Mutating a minibinder against a DUF6385 domain-containing protein

The target is a DUF6385 domain-containing protein from Sporomusa.

Target sequence: ADTALPISAATITPISASTALPISASAALPISATTITPISADTALPITTNGELLPVSVSLATTDVVFPSLTGITNGGPGFERQVLGLGQWTYGVVNASPSPNNAITYLQISPDGNNWIKDGATYTIAYNGTAALVAGVFLKYARVYYYAQDATNSAVTLNVFFQGNTVG

Starting binder: SSEFFARMRAAGQEAIKNIKNEEDMQAFMREMMQFEQEFLQMRRQNPQFQADDAIRQEFQRLMDQLMQQAYQQYKRNQ

The two are predicted to dock like this:
């Protein structure tokens, strides 16, 4: 026989037990809280409805990092490395924000160990006030952009570098 | 290496207080690039650091945190 648990509280008290609590109901359990507390468990919480589909929402963890005003770039070099192993998709955006006309040259580098780097994808010439998007064609643990000024002798470039991604591909 | 991250955090946070314009942001970025060069040198000089993903992740997390704070400060003064 199914017996509803009478639960009534202004604040839901956490239940903790070394053995799983057997809960059975013939109708959906009403759950209401004034503050949403994330639930984290080593084992998936079993949820069932009385023959109805359970609407769920998947929340993507996102990352959005900017490295603004990278100035004085002439011969250039690699930018900050970033571990990307936990991301399903990600993109670098590179904006040429130089105060005077000079193009920037950039390409993506990837690495399995952070010490050994290879170029992945095209080399981009980023016109004055232009923007390029760099994506990897191959999945490896680390990523960075490499950049320099097209005319390193006569003027420097300034770049704004963006890294954006999410955890589910 | 704990001393390194404390120095980086303190210097970064102090520099962030002073960000009012693009010149200040450029100065902040130059300082962060210097910390990265120091970190890379520490890794090169210590093979244990080269294999230590946790310390690489700690550097990345701190850099991301400082960059976010600096960019927010810069935007507030625009």

All structures and binding effects here are computational predictions, not experimental measurements.

Problem: What does Q26F, in the binder's second helix, do in the first round?

Solution: Predicted affinity falls sharply, and the starting design remains the parent. Q26 rests against target T71, but the mutant has no reliable bound model. An aromatic ring may be too bulky for this polar loop.

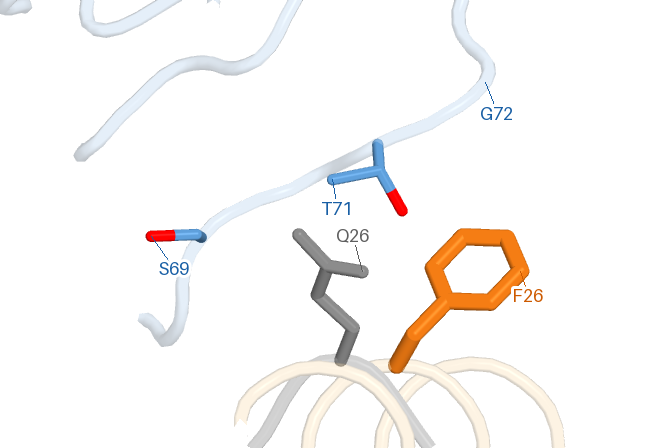
Q26F near target S69, T71 and G72, with the old side chain gray, the new one orange and target residues blue. In every panel, a dashed line is a polar contact in that particular model; the discussion ignores those that don't recur across predictions.

Problem: How does D64M, in the binder's fourth helix, fare?

Solution: It ranks far lower and is dropped. Binder D64 lies against target V65 and forms a salt bridge with target R82. Methionine cannot pair with that charge, which may be why no convincing complex emerges.

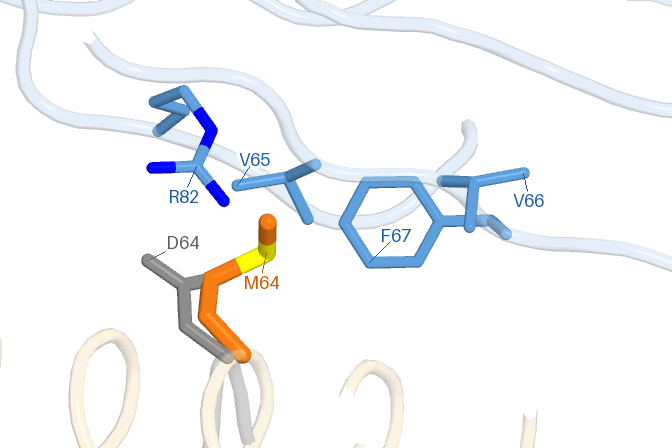
D64M overlaid on the parent's pose, near target V65, F67 and R82.

Problem: What follows from combining E36P and Q60L?

Solution: Predicted affinity decreases steeply, so the parent stays. Binder E36 touches target F80, while binder Q60 leans on target R82 and hydrogen-bonds to the Q83 backbone. Proline disrupts helices and leucine cannot make that bond, so either could leave the mutant without a clear placement.

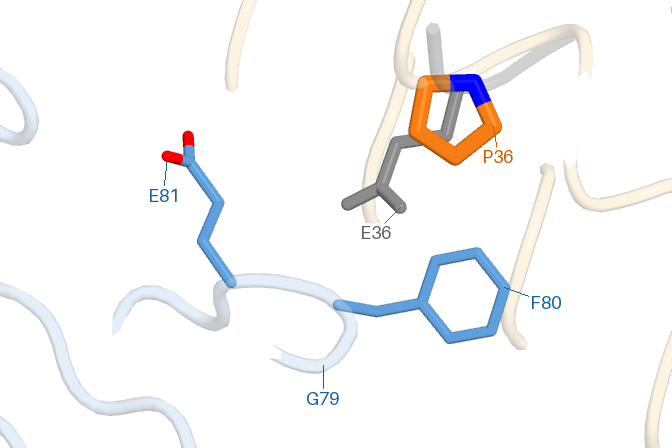
E36P overlaid on the parent's pose, near target G79, F80 and E81.

Problem: How do D64E and Y71L perform together?

Solution: The pair is expected to reduce affinity greatly and is discarded. Glutamate keeps the charge facing target R82 but reaches farther, and leucine removes the ring lying on target V66 and P68. The bound arrangement becomes uncertain, and either mutation could be responsible.

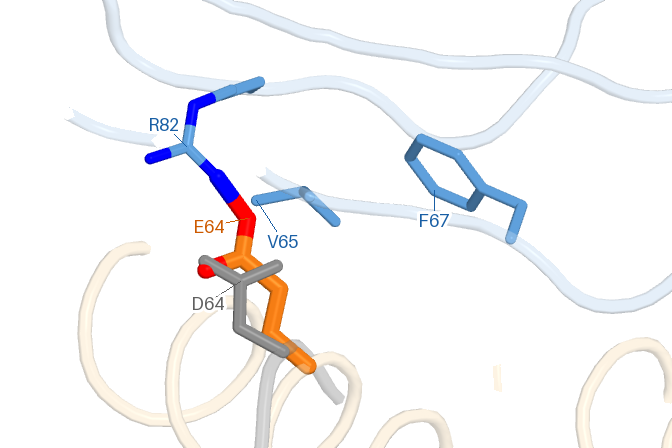
D64E near target V65, F67 and R82.

Problem: What happens with E36A and D64N?

Solution: The design ranks much lower, with no dependable docking, and is set aside. Alanine offers target F80 little surface. Asparagine keeps aspartate's shape but lacks the charge that pairs with target R82. Both losses could matter.

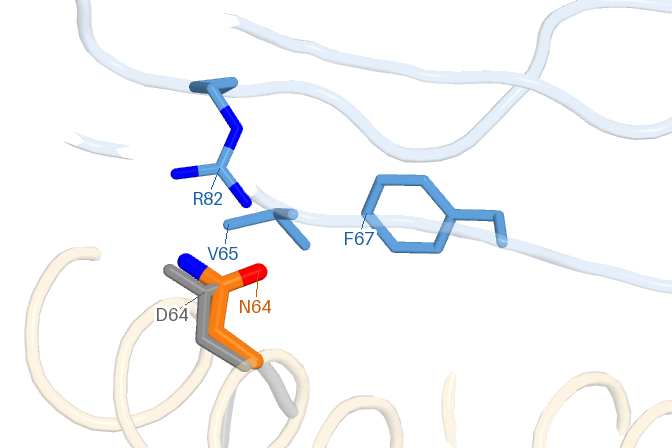
D64N overlaid on the parent's pose, near target V65, F67 and R82.

Problem: What is the effect of Q26T with D64F?

Solution: Predicted affinity falls a long way, and neither is kept. Threonine shortens the side chain that reached target T71, and phenylalanine cannot form the bridge to target R82. No trustworthy complex separates their effects.

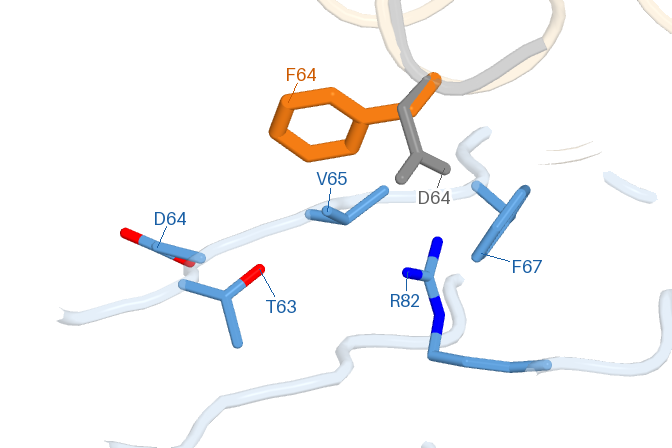
D64F overlaid on the parent's pose, near target V65, F67 and R82.

Problem: How do Q57L and Y74W, both in the fourth helix, compare with the parent?

Solution: Predicted affinity rises, and this becomes the parent. Binder Q57 hydrogen-bonded to target Q83, which leucine only grazes. Binder Y74 had no lasting contact, whereas the larger tryptophan reaches target P68. Aromatic rings stack well on proline, a plausible source of the gain, though neither mutation is tested alone.

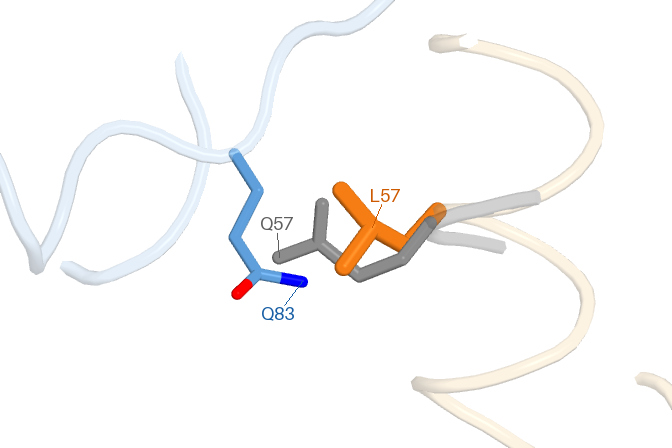
Q57L beside target Q83.

Problem: What comes of M33L and E36L in the second helix?

Solution: The pair ranks far lower and is dropped. In this parent, binder M33 brushes target L70 and F80, and E36 rests on that same F80. The leucines yield no settled binding mode, perhaps because branched side chains fit poorly here or because position 36 needs a polar tip.

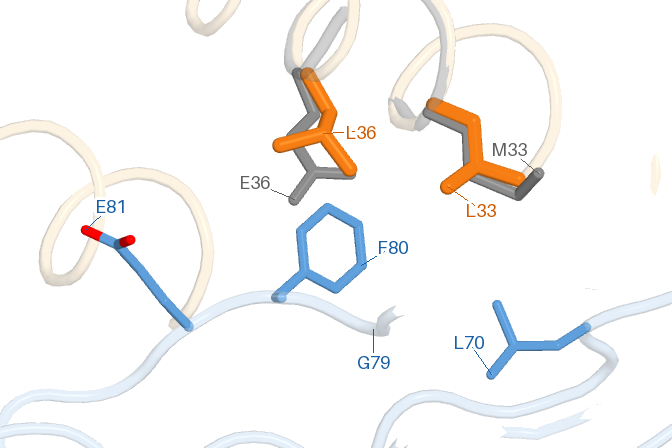
E36L and M33L overlaid on the parent's pose, near target L70, G79, F80 and E81.

Problem: What does Q60V do on its own?

Solution: Predicted affinity decreases sharply, leaving the parent in place. The model cannot position this mutant with confidence. Valine is short and, like the earlier leucine, cannot hydrogen-bond to the target Q83 backbone, suggesting that glutamine's amide matters as it reaches past target R82.

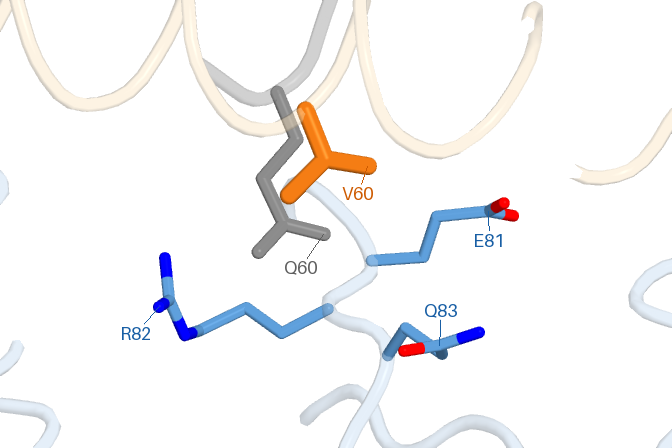
Q60V near target E81, R82 and Q83.

Problem: How does the design respond to F49L and Q73E, in the third and fourth helices?

Solution: It ranks about level, so the parent stays. Neither position holds a persistent target contact before or after, which probably explains the tolerance. Elsewhere, binder E22 gains a hydrogen bond to target S69 without evident benefit.

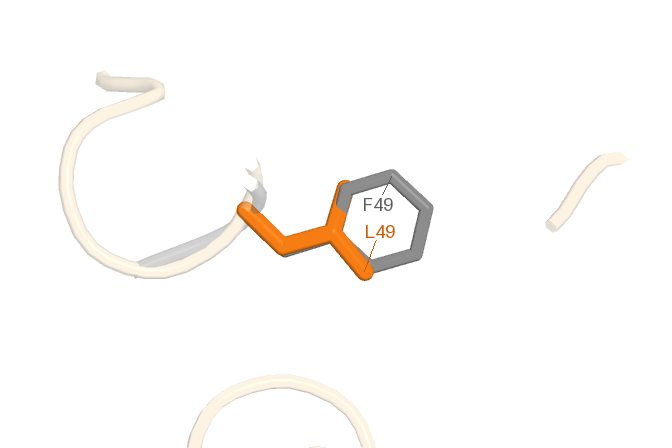
F49L, with no target residue near enough to be drawn.

Problem: What results from pairing E36A with K75R?

Solution: A large fall in predicted affinity rules the pair out, and the docking is unresolved. Binder K75 has no stable target contact, and arginine keeps its charge. Trimming the side chain that meets target F80 is the likelier cause, though this is not isolated.

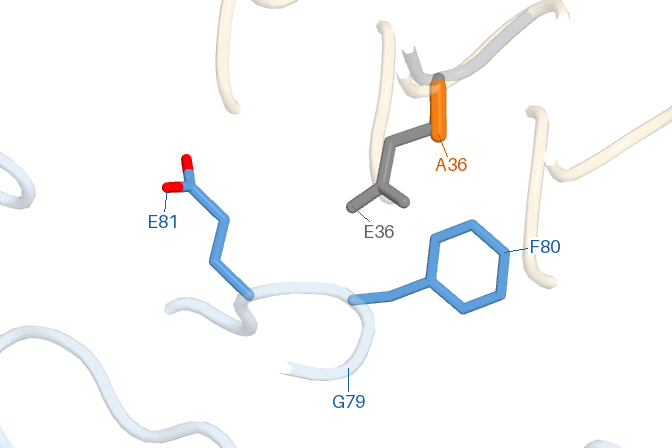
E36A overlaid on the parent's pose, near target G79, F80 and E81.

Problem: Where do E22A and D64K leave the design?

Solution: It ranks far below the parent and is discarded. Binder E22 only skims target S69, whereas lysine puts a positive charge where aspartate paired with target R82. Repulsion could explain the lack of a credible complex.

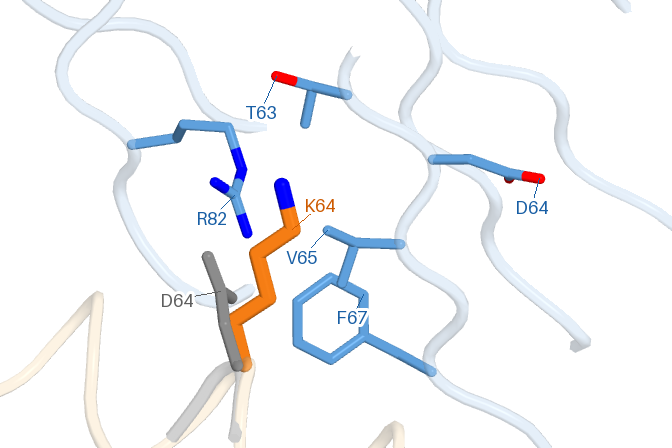
D64K overlaid on the parent's pose, near target V65, F67 and R82.

Problem: What about the neighboring mutations M63F and D64H?

Solution: They are expected to reduce affinity substantially and are not kept. Phenylalanine stiffens the flexible side chain touching target F80, and histidine removes the negative charge facing target R82. With no reliable placement, crowding and the lost salt bridge both remain possible causes.

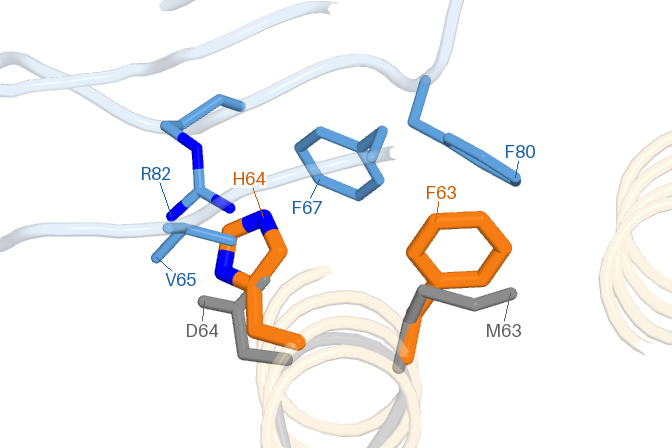
D64H and M63F overlaid on the parent's pose, near target V65, F67, F80 and R82.

Problem: How do E36L and R56M fare together?

Solution: Predicted affinity falls steeply, so the parent is unchanged. Binder R56 forms a salt bridge with target E81, hydrogen-bonds to N115 and the G114 backbone, and lies against Y142. Methionine cannot supply those polar links, but E36L also alters the contact with target F80, so the uncertain docking cannot be traced to either.

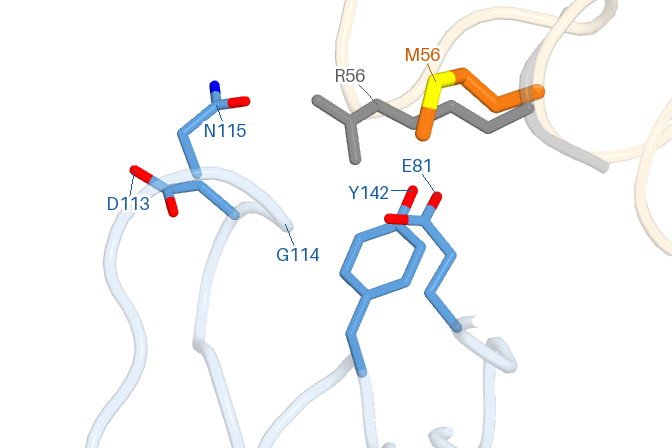
R56M overlaid on the parent's pose, near target E81, G114, N115 and Y142.

Problem: What is the outcome of M32W with R56E?

Solution: The pair is expected to enhance affinity and becomes the parent. Binder M32 scarcely reached target F80; tryptophan now packs against it, as do binder M29 and M33. Glutamate gives up arginine's links to target E81, G114 and N115, but stays against Y142 and hydrogen-bonds to it and Q83.

Elsewhere, binder E22 gains a hydrogen bond to target S69, while binder D53 loses its bond to target Y142, binder M67 leaves target F80, and binder W74 leaves target P68. Better burial of F80 and the new hydrogen bonds may outweigh these losses, but neither mutation can be credited alone.

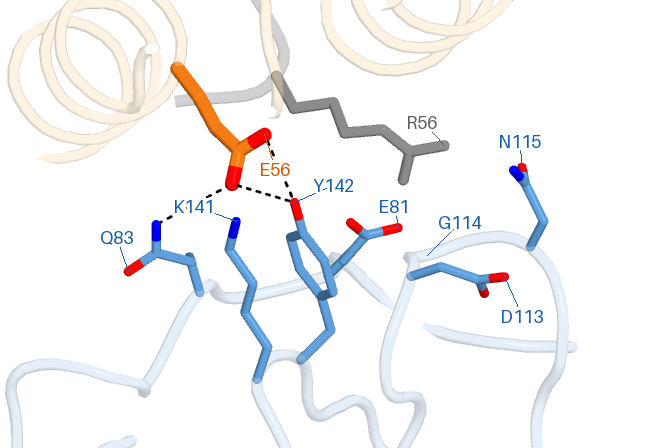
R56E near target E81, Q83, G114, N115 and Y142.

Problem: What does M29T, in the second helix, change?

Solution: Predicted affinity holds roughly steady, and the parent is retained. Methionine covers target F67, P68, L70 and F80. The smaller threonine keeps L70 and F80 and hydrogen-bonds to the P68 backbone. Binder M33 and M67 pick up target L70 and F80 respectively, while binder E22 loses its bond to target S69. These exchanges appear to cancel.

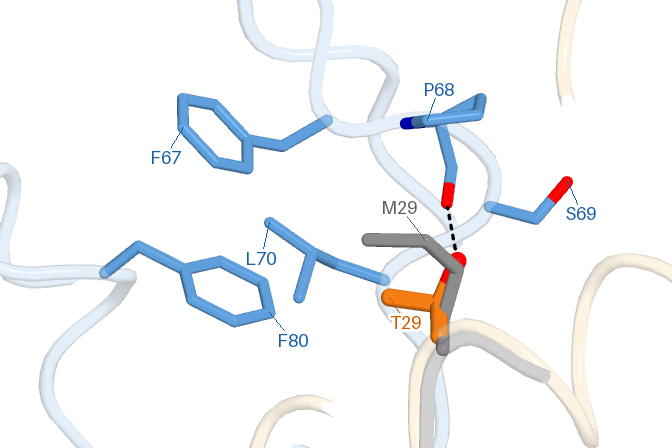
M29T near target F67, P68, L70 and F80.

Problem: What does E36Q do by itself?

Solution: Predicted affinity increases, and the mutation is kept. Like glutamate in this parent, glutamine rests on target F80 and hydrogen-bonds to the E81 backbone. It also packs against target E81, as binder L40 now does. Removing a negative charge probably eases repulsion while preserving a reach and polar tip that proline, alanine and leucine lack.

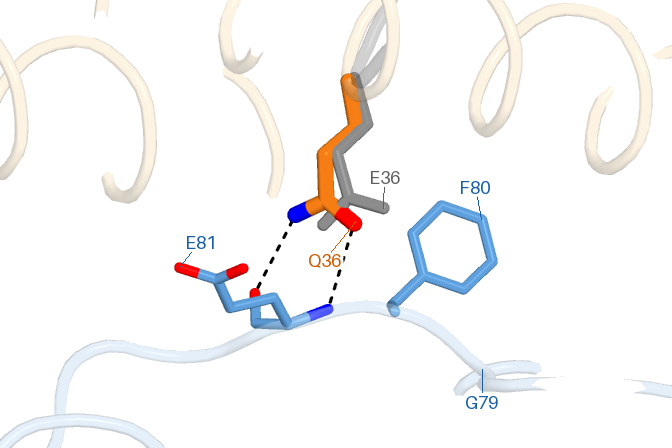
E36Q near target G79, F80 and E81.

The best design carries M32W, E36Q, R56E, Q57L and Y74W. It ranks far higher than the start, and its interface is predicted with confidence.

Final binder: SSEFFARMRAAGQEAIKNIKNEEDMQAFMREWMQFQQEFLQMRRQNPQFQADDAIELEFQRLMDQLMQQAYQQWKRNQ

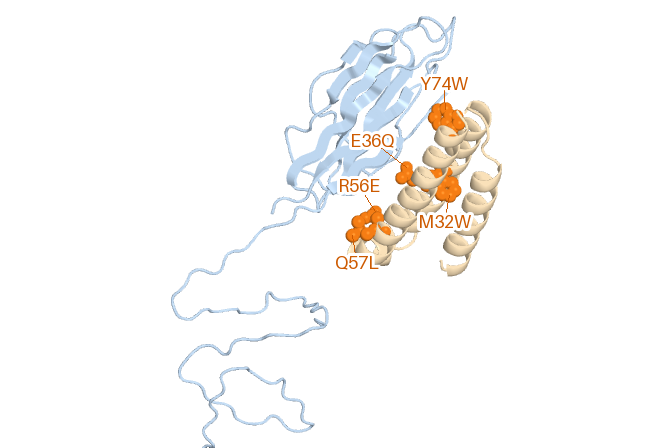
The final complex, with the target pale blue, the binder pale orange and the mutated side chains as orange spheres.

The predictions favor hydrophobic cover for the target's exposed nonpolar residues. Binder M29, W32, M33 and M63 surround target F80, while binder M25, M29, M67 and Y71 cover the stretch from target V66 to L70. Threonine is tolerated at binder position 29.

They also favor well-matched polar side chains: aspartate at binder position 64 for target R82, and glutamine at 26 for the target S69 to T71 loop, at 60 for the target Q83 backbone, and at 36 beside target F80 and E81. Binder R43 and D53 form salt bridges with target E81 and K141 respectively. Binder E56 hydrogen-bonds to target Q83 and Y142, although it sits close to the like charge of E81.

The predictions argue against phenylalanine at binder position 26, valine at 60 and methionine at 64, each costly alone. Every other replacement tried at 64, and every nonpolar one at 36 or 60, also ranks far lower, though only in combination with another mutation.